# Mutating a minibinder against the DNA translocase FtsK

This site on FtsK from Cytobacillus firmus posed a mixed chemical problem. Aromatic and aliphatic side chains lay among serines, arginines and proline-containing loops, so a binder had to cover greasy surface without stranding polar groups away from water.

Target sequence: MRRITKSVANERYVEGQQVVIDEQTASISLLQRRLRIGFISAVMIMDRMEEEGVVGPYNGPLPREVLVKKHRSDN

Starting minibinder, 82 residues: DDYAEQFKAVKGDPQAALKFIVDAVNAANRDDLIELLKVLVKHISGPLQEHLAEILRDVEAGGDLEEDKQLVKDTVEDVVNN

The two are predicted to dock like this:
């Protein structure tokens, strides 16, 4: 894994997590487009979200589940 | 255009697979890209399958063809070169 890819994934993780939770969509394409990052960086962010219980496991060609609900305590 | 047979012929050689996919994507209209992506999703596993399936759904829904084509190429290049 290239150092630049891992650094991007670490730097953009919090933003990536927020995007996934806000959209309620665990999508690699969404991460790439919103964060303007490459595929491997988006996969690393997704893997970390899985480890932390934010998203479900790899589900074949089907979307993963988002396991953390959108923040709604403010209203 | 038998993408399934062509892909199977190069599947074990990452550089040949990359060339096949890039060339096929560059030449594809929307229907071609849908067919190509269906073949790839069927024969690939892991996060790449997940991502290509997402792109396939966007192409089928009428998403921006050139953007989706570029995303496929960038993704496969990233996988092969990393």

All structures and binding outcomes here were computed, and none came from an assay. Each design was compared with the working design, meaning the best one up to that point, and mutations were carried forward only where stated.

## Q49H

Binder Gln49, in helix 4, hydrogen-bonded to target Tyr58. Under Q49H, predicted binding was worse. The variant could not be placed reliably on the target, but a shorter, stiffer histidine may have been unable to reproduce that bond.

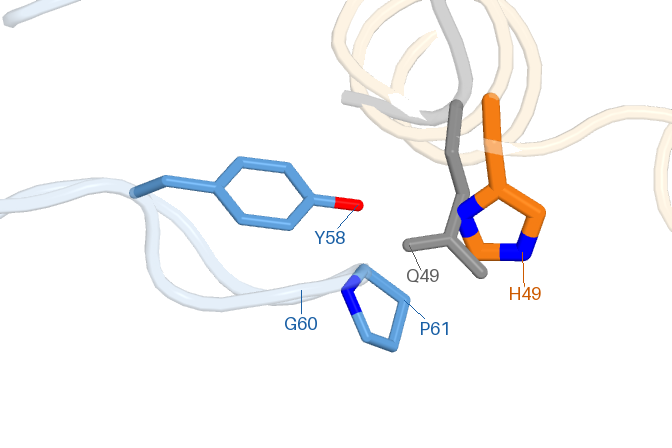
Q49H near target Tyr58, Gly60 and Pro61, with the old side chain gray, the new one orange and target residues blue. These views use one predicted model apiece and draw its polar contacts as dashes; the text goes by what most predictions agree on, which may be fewer bonds.

## E50D

Next along helix 4, Glu50 lay against target Ile28, Tyr58 and Arg64 and formed a salt bridge with the arginine. Following E50D, the modelled complex showed impaired binding, and its geometry was uncertain. Aspartate kept the charge but was one methylene shorter, suggesting that reach mattered.

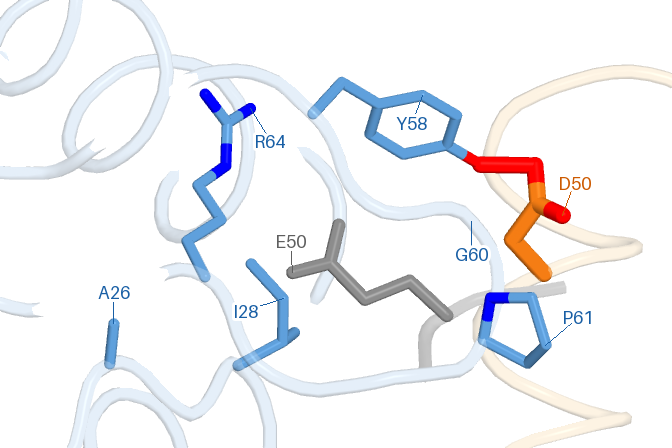
E50D beside target Ile28, Tyr58 and Arg64.

## E50L

Leucine replaced the same glutamate, the partner of target Arg64. E50L appeared to impair predicted binding severely. No dependable arrangement emerged, though a hydrocarbon side chain would presumably have left the arginine's charge uncompensated.

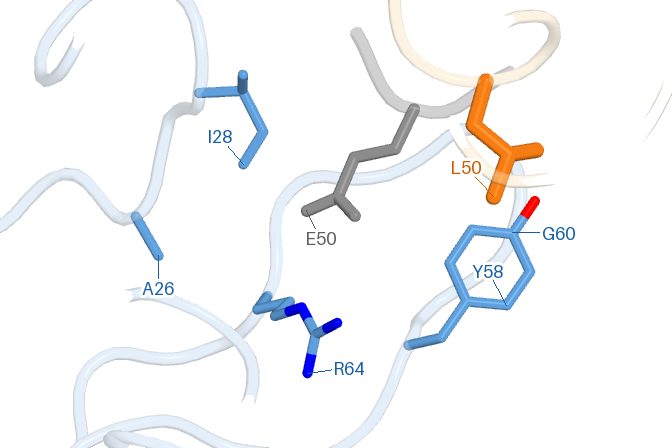
E50L with target Ile28, Tyr58 and Arg64.

## E50R

This mutation reversed the charge that binder Glu50 presented to target Arg64. Under E50R, computed binding was worse. Repulsion between the arginines was a plausible cause, with no trustworthy structure to confirm it.

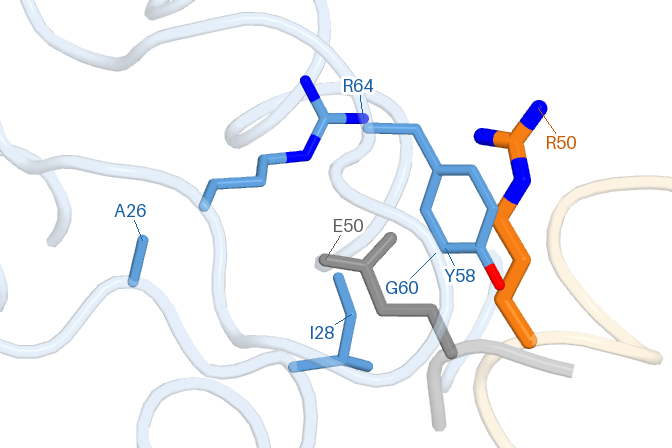
E50R near target Ile28, Tyr58 and Arg64.

## D58N

Binder Asp58, farther along helix 4, had no consistent target contact. Following D58N, the complex showed essentially unchanged predicted binding. Asparagine found no lasting partner either, which probably explained the indifference to charge at this stage.

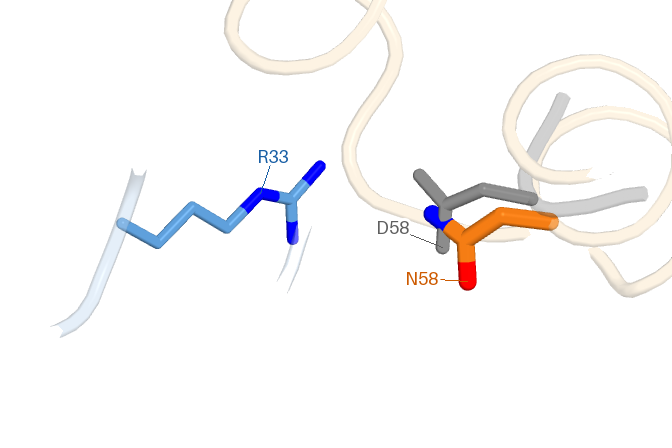
D58N and target Arg33.

## P47V

Binder Pro47, at the start of helix 4, rested on target Val43. P47V appeared to impair binding in the prediction, and the new contacts could not be established. Proline often suits a helix's first turn, whereas β-branched valine may have unsettled it.

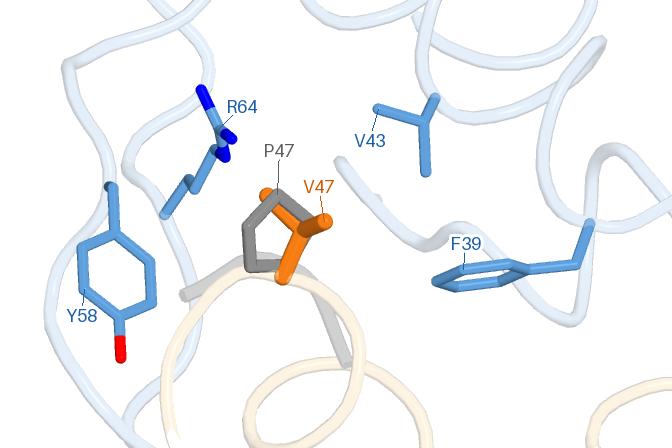
P47V with target Phe39, Val43 and Tyr58.

## E54L/V79N

In helix 4, binder Glu54 touched target Ser27 and Ile28, hydrogen-bonding to Ser27, Ser29 and the backbone of Ile28 and Ser29. Binder Val79, in helix 5, met target Phe39. Under E54L/V79N, predicted binding was far worse, with no well-defined complex. Either removing hydrogen-bond acceptors or making an aromatic ring's neighbor polar could have been responsible.

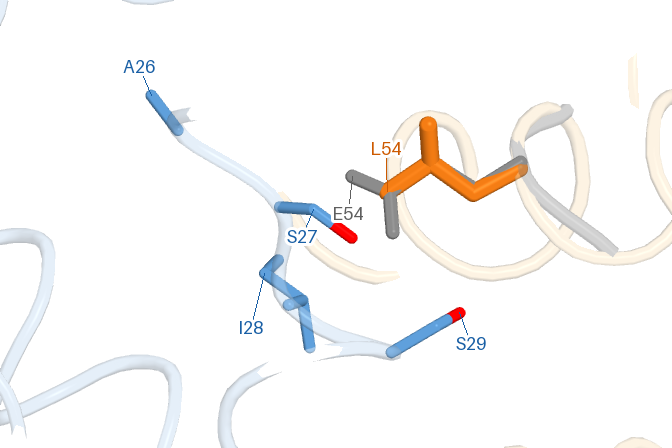
E54L near target Ser27, Ile28 and Ser29, with the variant superimposed on the earlier design's pose.

## Q49D/E50M

This pair changed binder Gln49, which bonded to target Tyr58, and binder Glu50, which paired with target Arg64. Following Q49D/E50M, the modelled complex showed greatly impaired binding. The binder's placement was unresolved. Loss of the salt bridge fitted the earlier results, but its share could not be separated from that of Q49D.

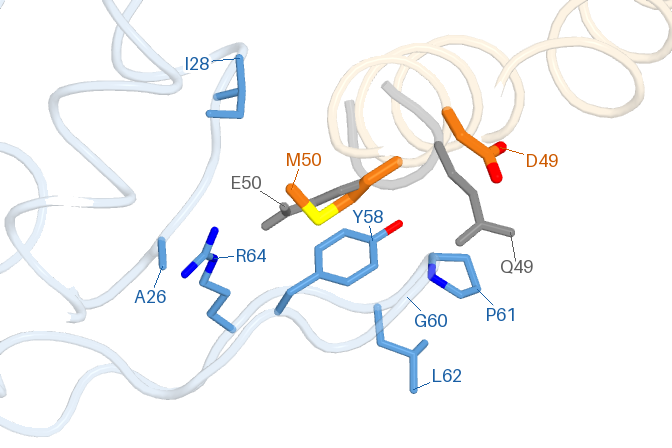
Q49D/E50M beside target Tyr58, Pro61 and Arg64.

## I44V/E54D

Binder Ile44 sat in a loop with no persistent target contact, while Glu54 engaged the target stretch from Ser27 to Ser29. I44V/E54D appeared to improve predicted binding, and both mutations entered the working design.

Val44 also stayed out of the interface. Asp54 kept the hydrogen bonds to both serines but gave up the packing and backbone bonds, so the contacts did not explain the gain. A shorter carboxylate may have cost less flexibility to hold in place, although neither mutation was tested alone.

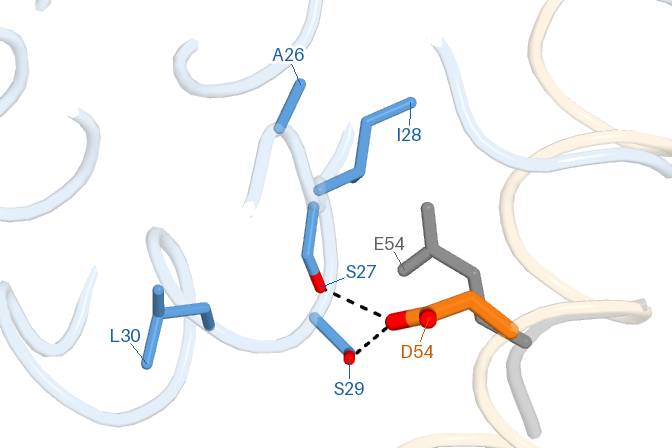
E54D with target Ser27, Ile28 and Ser29.

## E50M/A53Y

Binder Glu50 now touched target Tyr58 and Arg64, its salt bridge intact, and binder Ala53, a helical turn away, sat against target Pro61. Under E50M/A53Y, computed binding was far worse. Without a credible structure, the lost charge and crowding by tyrosine both remained possible causes.

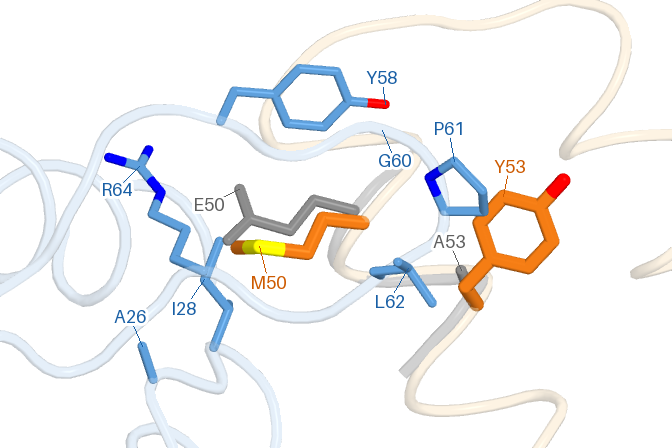
E50M/A53Y near target Tyr58, Pro61 and Arg64.

## H51G

Binder His51, in helix 4, contacted target Ile28, Ser29 and Phe39, and hydrogen-bonded to Gln32 and the Ser29 backbone. Following H51G, the complex showed greatly improved predicted binding, and the mutation was kept.

Gly51 only grazed target Ile28 and Phe39, but contacts shifted around it. Binder Asp54 settled against target Ser27 and exchanged its bond to Ser29 for one to the Ile28 backbone. Binder Thr75 gained a hydrogen bond to target Gln32, while binder Leu48 lost its packing against target Phe39. Glycine usually costs helix stability, so the gain suggested that histidine's bulk had obstructed a better fit, despite all it touched.

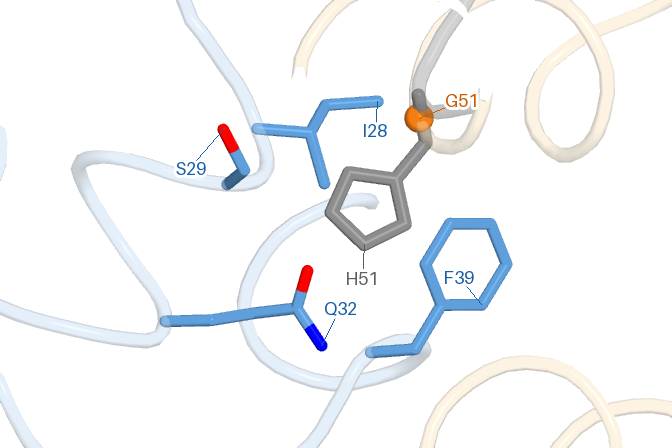
H51G among target Ile28, Ser29, Gln32 and Phe39.

## L48Y

Binder Leu48, early in helix 4, now only brushed target Phe39. L48Y appeared to impair modelled binding severely. Tyrosine did pack against Phe39, but helix 5 contacts disappeared: binder Leu71 with target Ser29, binder Thr75 with target Gln32, and binder Asp78 with the backbone of target Ile40. The larger ring probably acted as a wedge.

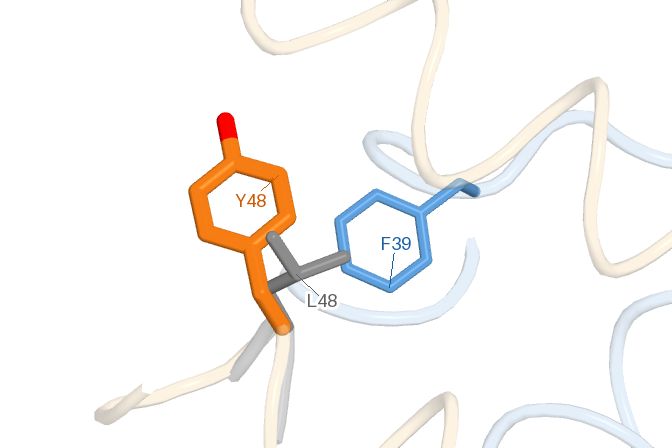
L48Y and target Phe39.

## D68L

Binder Asp68, in helix 5, formed a salt bridge with target Arg33. Under D68L, predicted binding was better, and the mutation joined the working design.

Leu68 made only glancing contact with Arg33, while binder Asp58 gained a hydrogen bond to target Ser29. Exposed salt bridges often contribute little because water competes for both partners. Removing this one may have let the nearby polar groups arrange themselves more favorably.

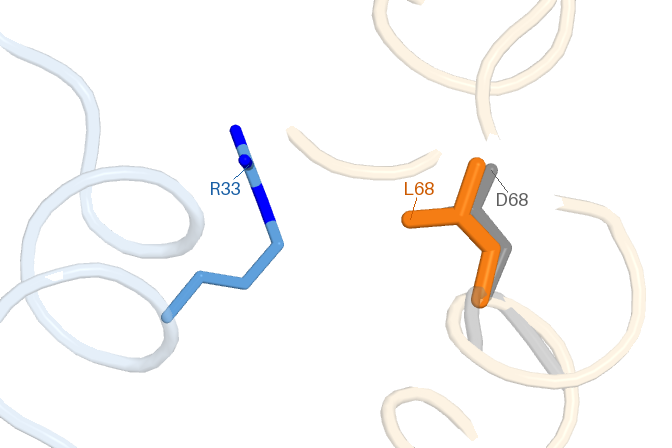
D68L beside target Arg33.

## D78W

Late in helix 5, binder Asp78 lay against target Phe39 and Ile40 and hydrogen-bonded to their backbone. Following D78W, the computed complex showed impaired binding. Tryptophan retained only the packing against Ile40, and binder Thr75 lost its bond to target Gln32. A larger hydrophobic surface apparently could not replace a carboxylate suited to backbone NH groups at the start of a target helix.

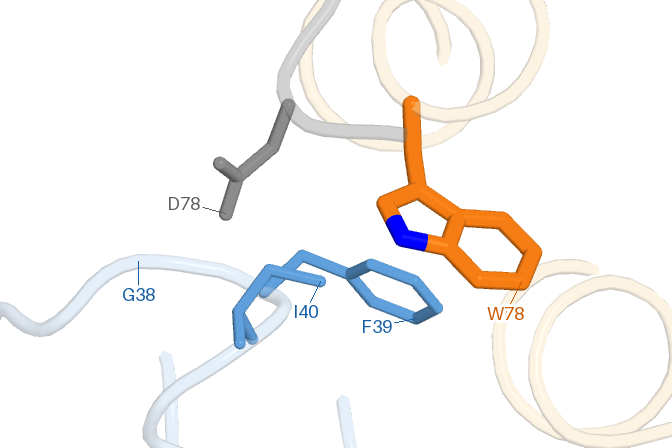
D78W with target Gly38, Phe39 and Ile40.

## R57L

Binder Arg57, in helix 4, hydrogen-bonded to the backbone of target Pro61 and leaned on Pro63. R57L appeared to have essentially no effect on predicted binding, so arginine stayed. Leucine lacked the bond and scarcely reached Pro63, suggesting that these contacts contributed little overall.

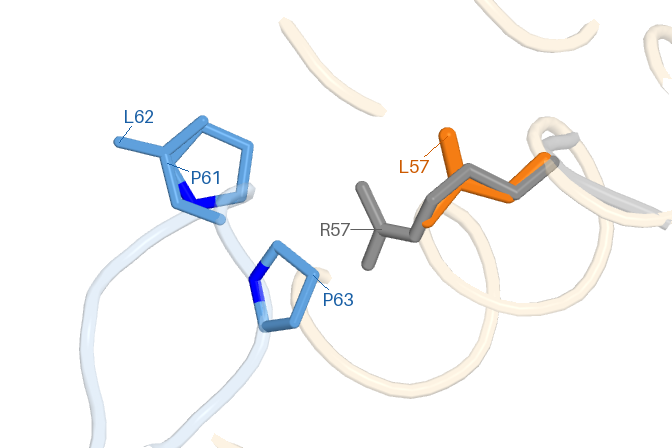
R57L near target Pro61, Leu62 and Pro63.

## E50H

In the working design, Glu50 met target Ile28 and Tyr58 and still formed its salt bridge with Arg64. Under E50H, predicted binding was worse.

Histidine contacted those same residues plus target Pro63, and hydrogen-bonded to the Leu62 backbone. However, the salt bridge vanished, as did the bonds to target Tyr58 from binder Gln49 and the Gly46 backbone. As with the other replacements here, glutamate's combination of charge and reach seemed to be what was missing.

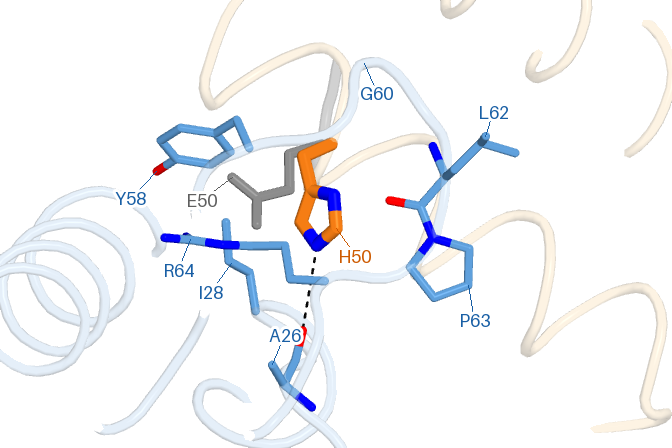
E50H among target Ile28, Tyr58, Leu62, Pro63 and Arg64.

## The resulting design: I44V/H51G/E54D/D68L

The best design overall carried I44V/H51G/E54D/D68L. It was predicted to bind far better than the starting minibinder, and its interface was modelled with confidence.

Final sequence: DDYAEQFKAVKGDPQAALKFIVDAVNAANRDDLIELLKVLVKHVSGPLQEGLADILRDVEAGGDLEELKQLVKDTVEDVVNN

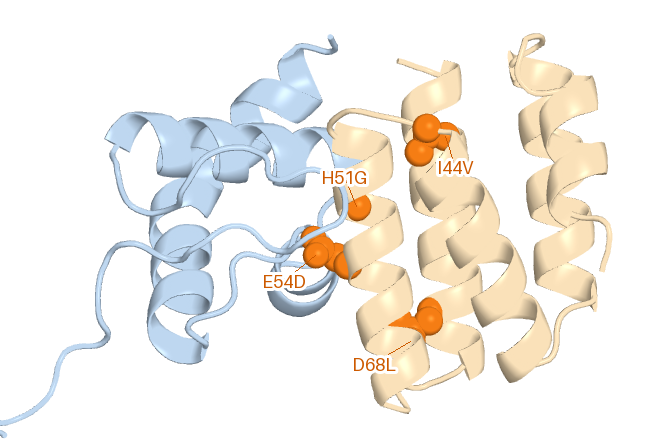
The whole final complex, with the target pale blue, the binder pale orange and side chains that differ from the start as orange spheres.

## What the predictions favored

Binder helices 4 and 5 carried the interface, and the predictions favored well-placed carboxylates on both: Glu50 for target Arg64, Asp54 for target Ser27 and the Ile28 backbone, and Asp78 for the backbone of target Phe39 and Ile40. Binder Asp58, initially uninvolved, ended up engaging target Ser29 and Arg33.

Around these, target Tyr58 hydrogen-bonded with binder Gln49 and the Gly46 backbone, while compact side chains covered hydrophobic surface. Binder Pro47 met target Val43, binder Ala53 met target Pro61, and binder Thr75 and Val79 met target Phe39. The models preferred glycine to histidine at binder position 51 and leucine to aspartate at 68, and tolerated leucine at 57.

The changes to avoid, by these predictions, were replacing binder Glu50, putting valine at 47 or histidine at 49, and introducing large aromatics at 48 or 78. Room for the helices to seat, with their polar groups matched to the target, seemed to matter more than how much any single side chain touched.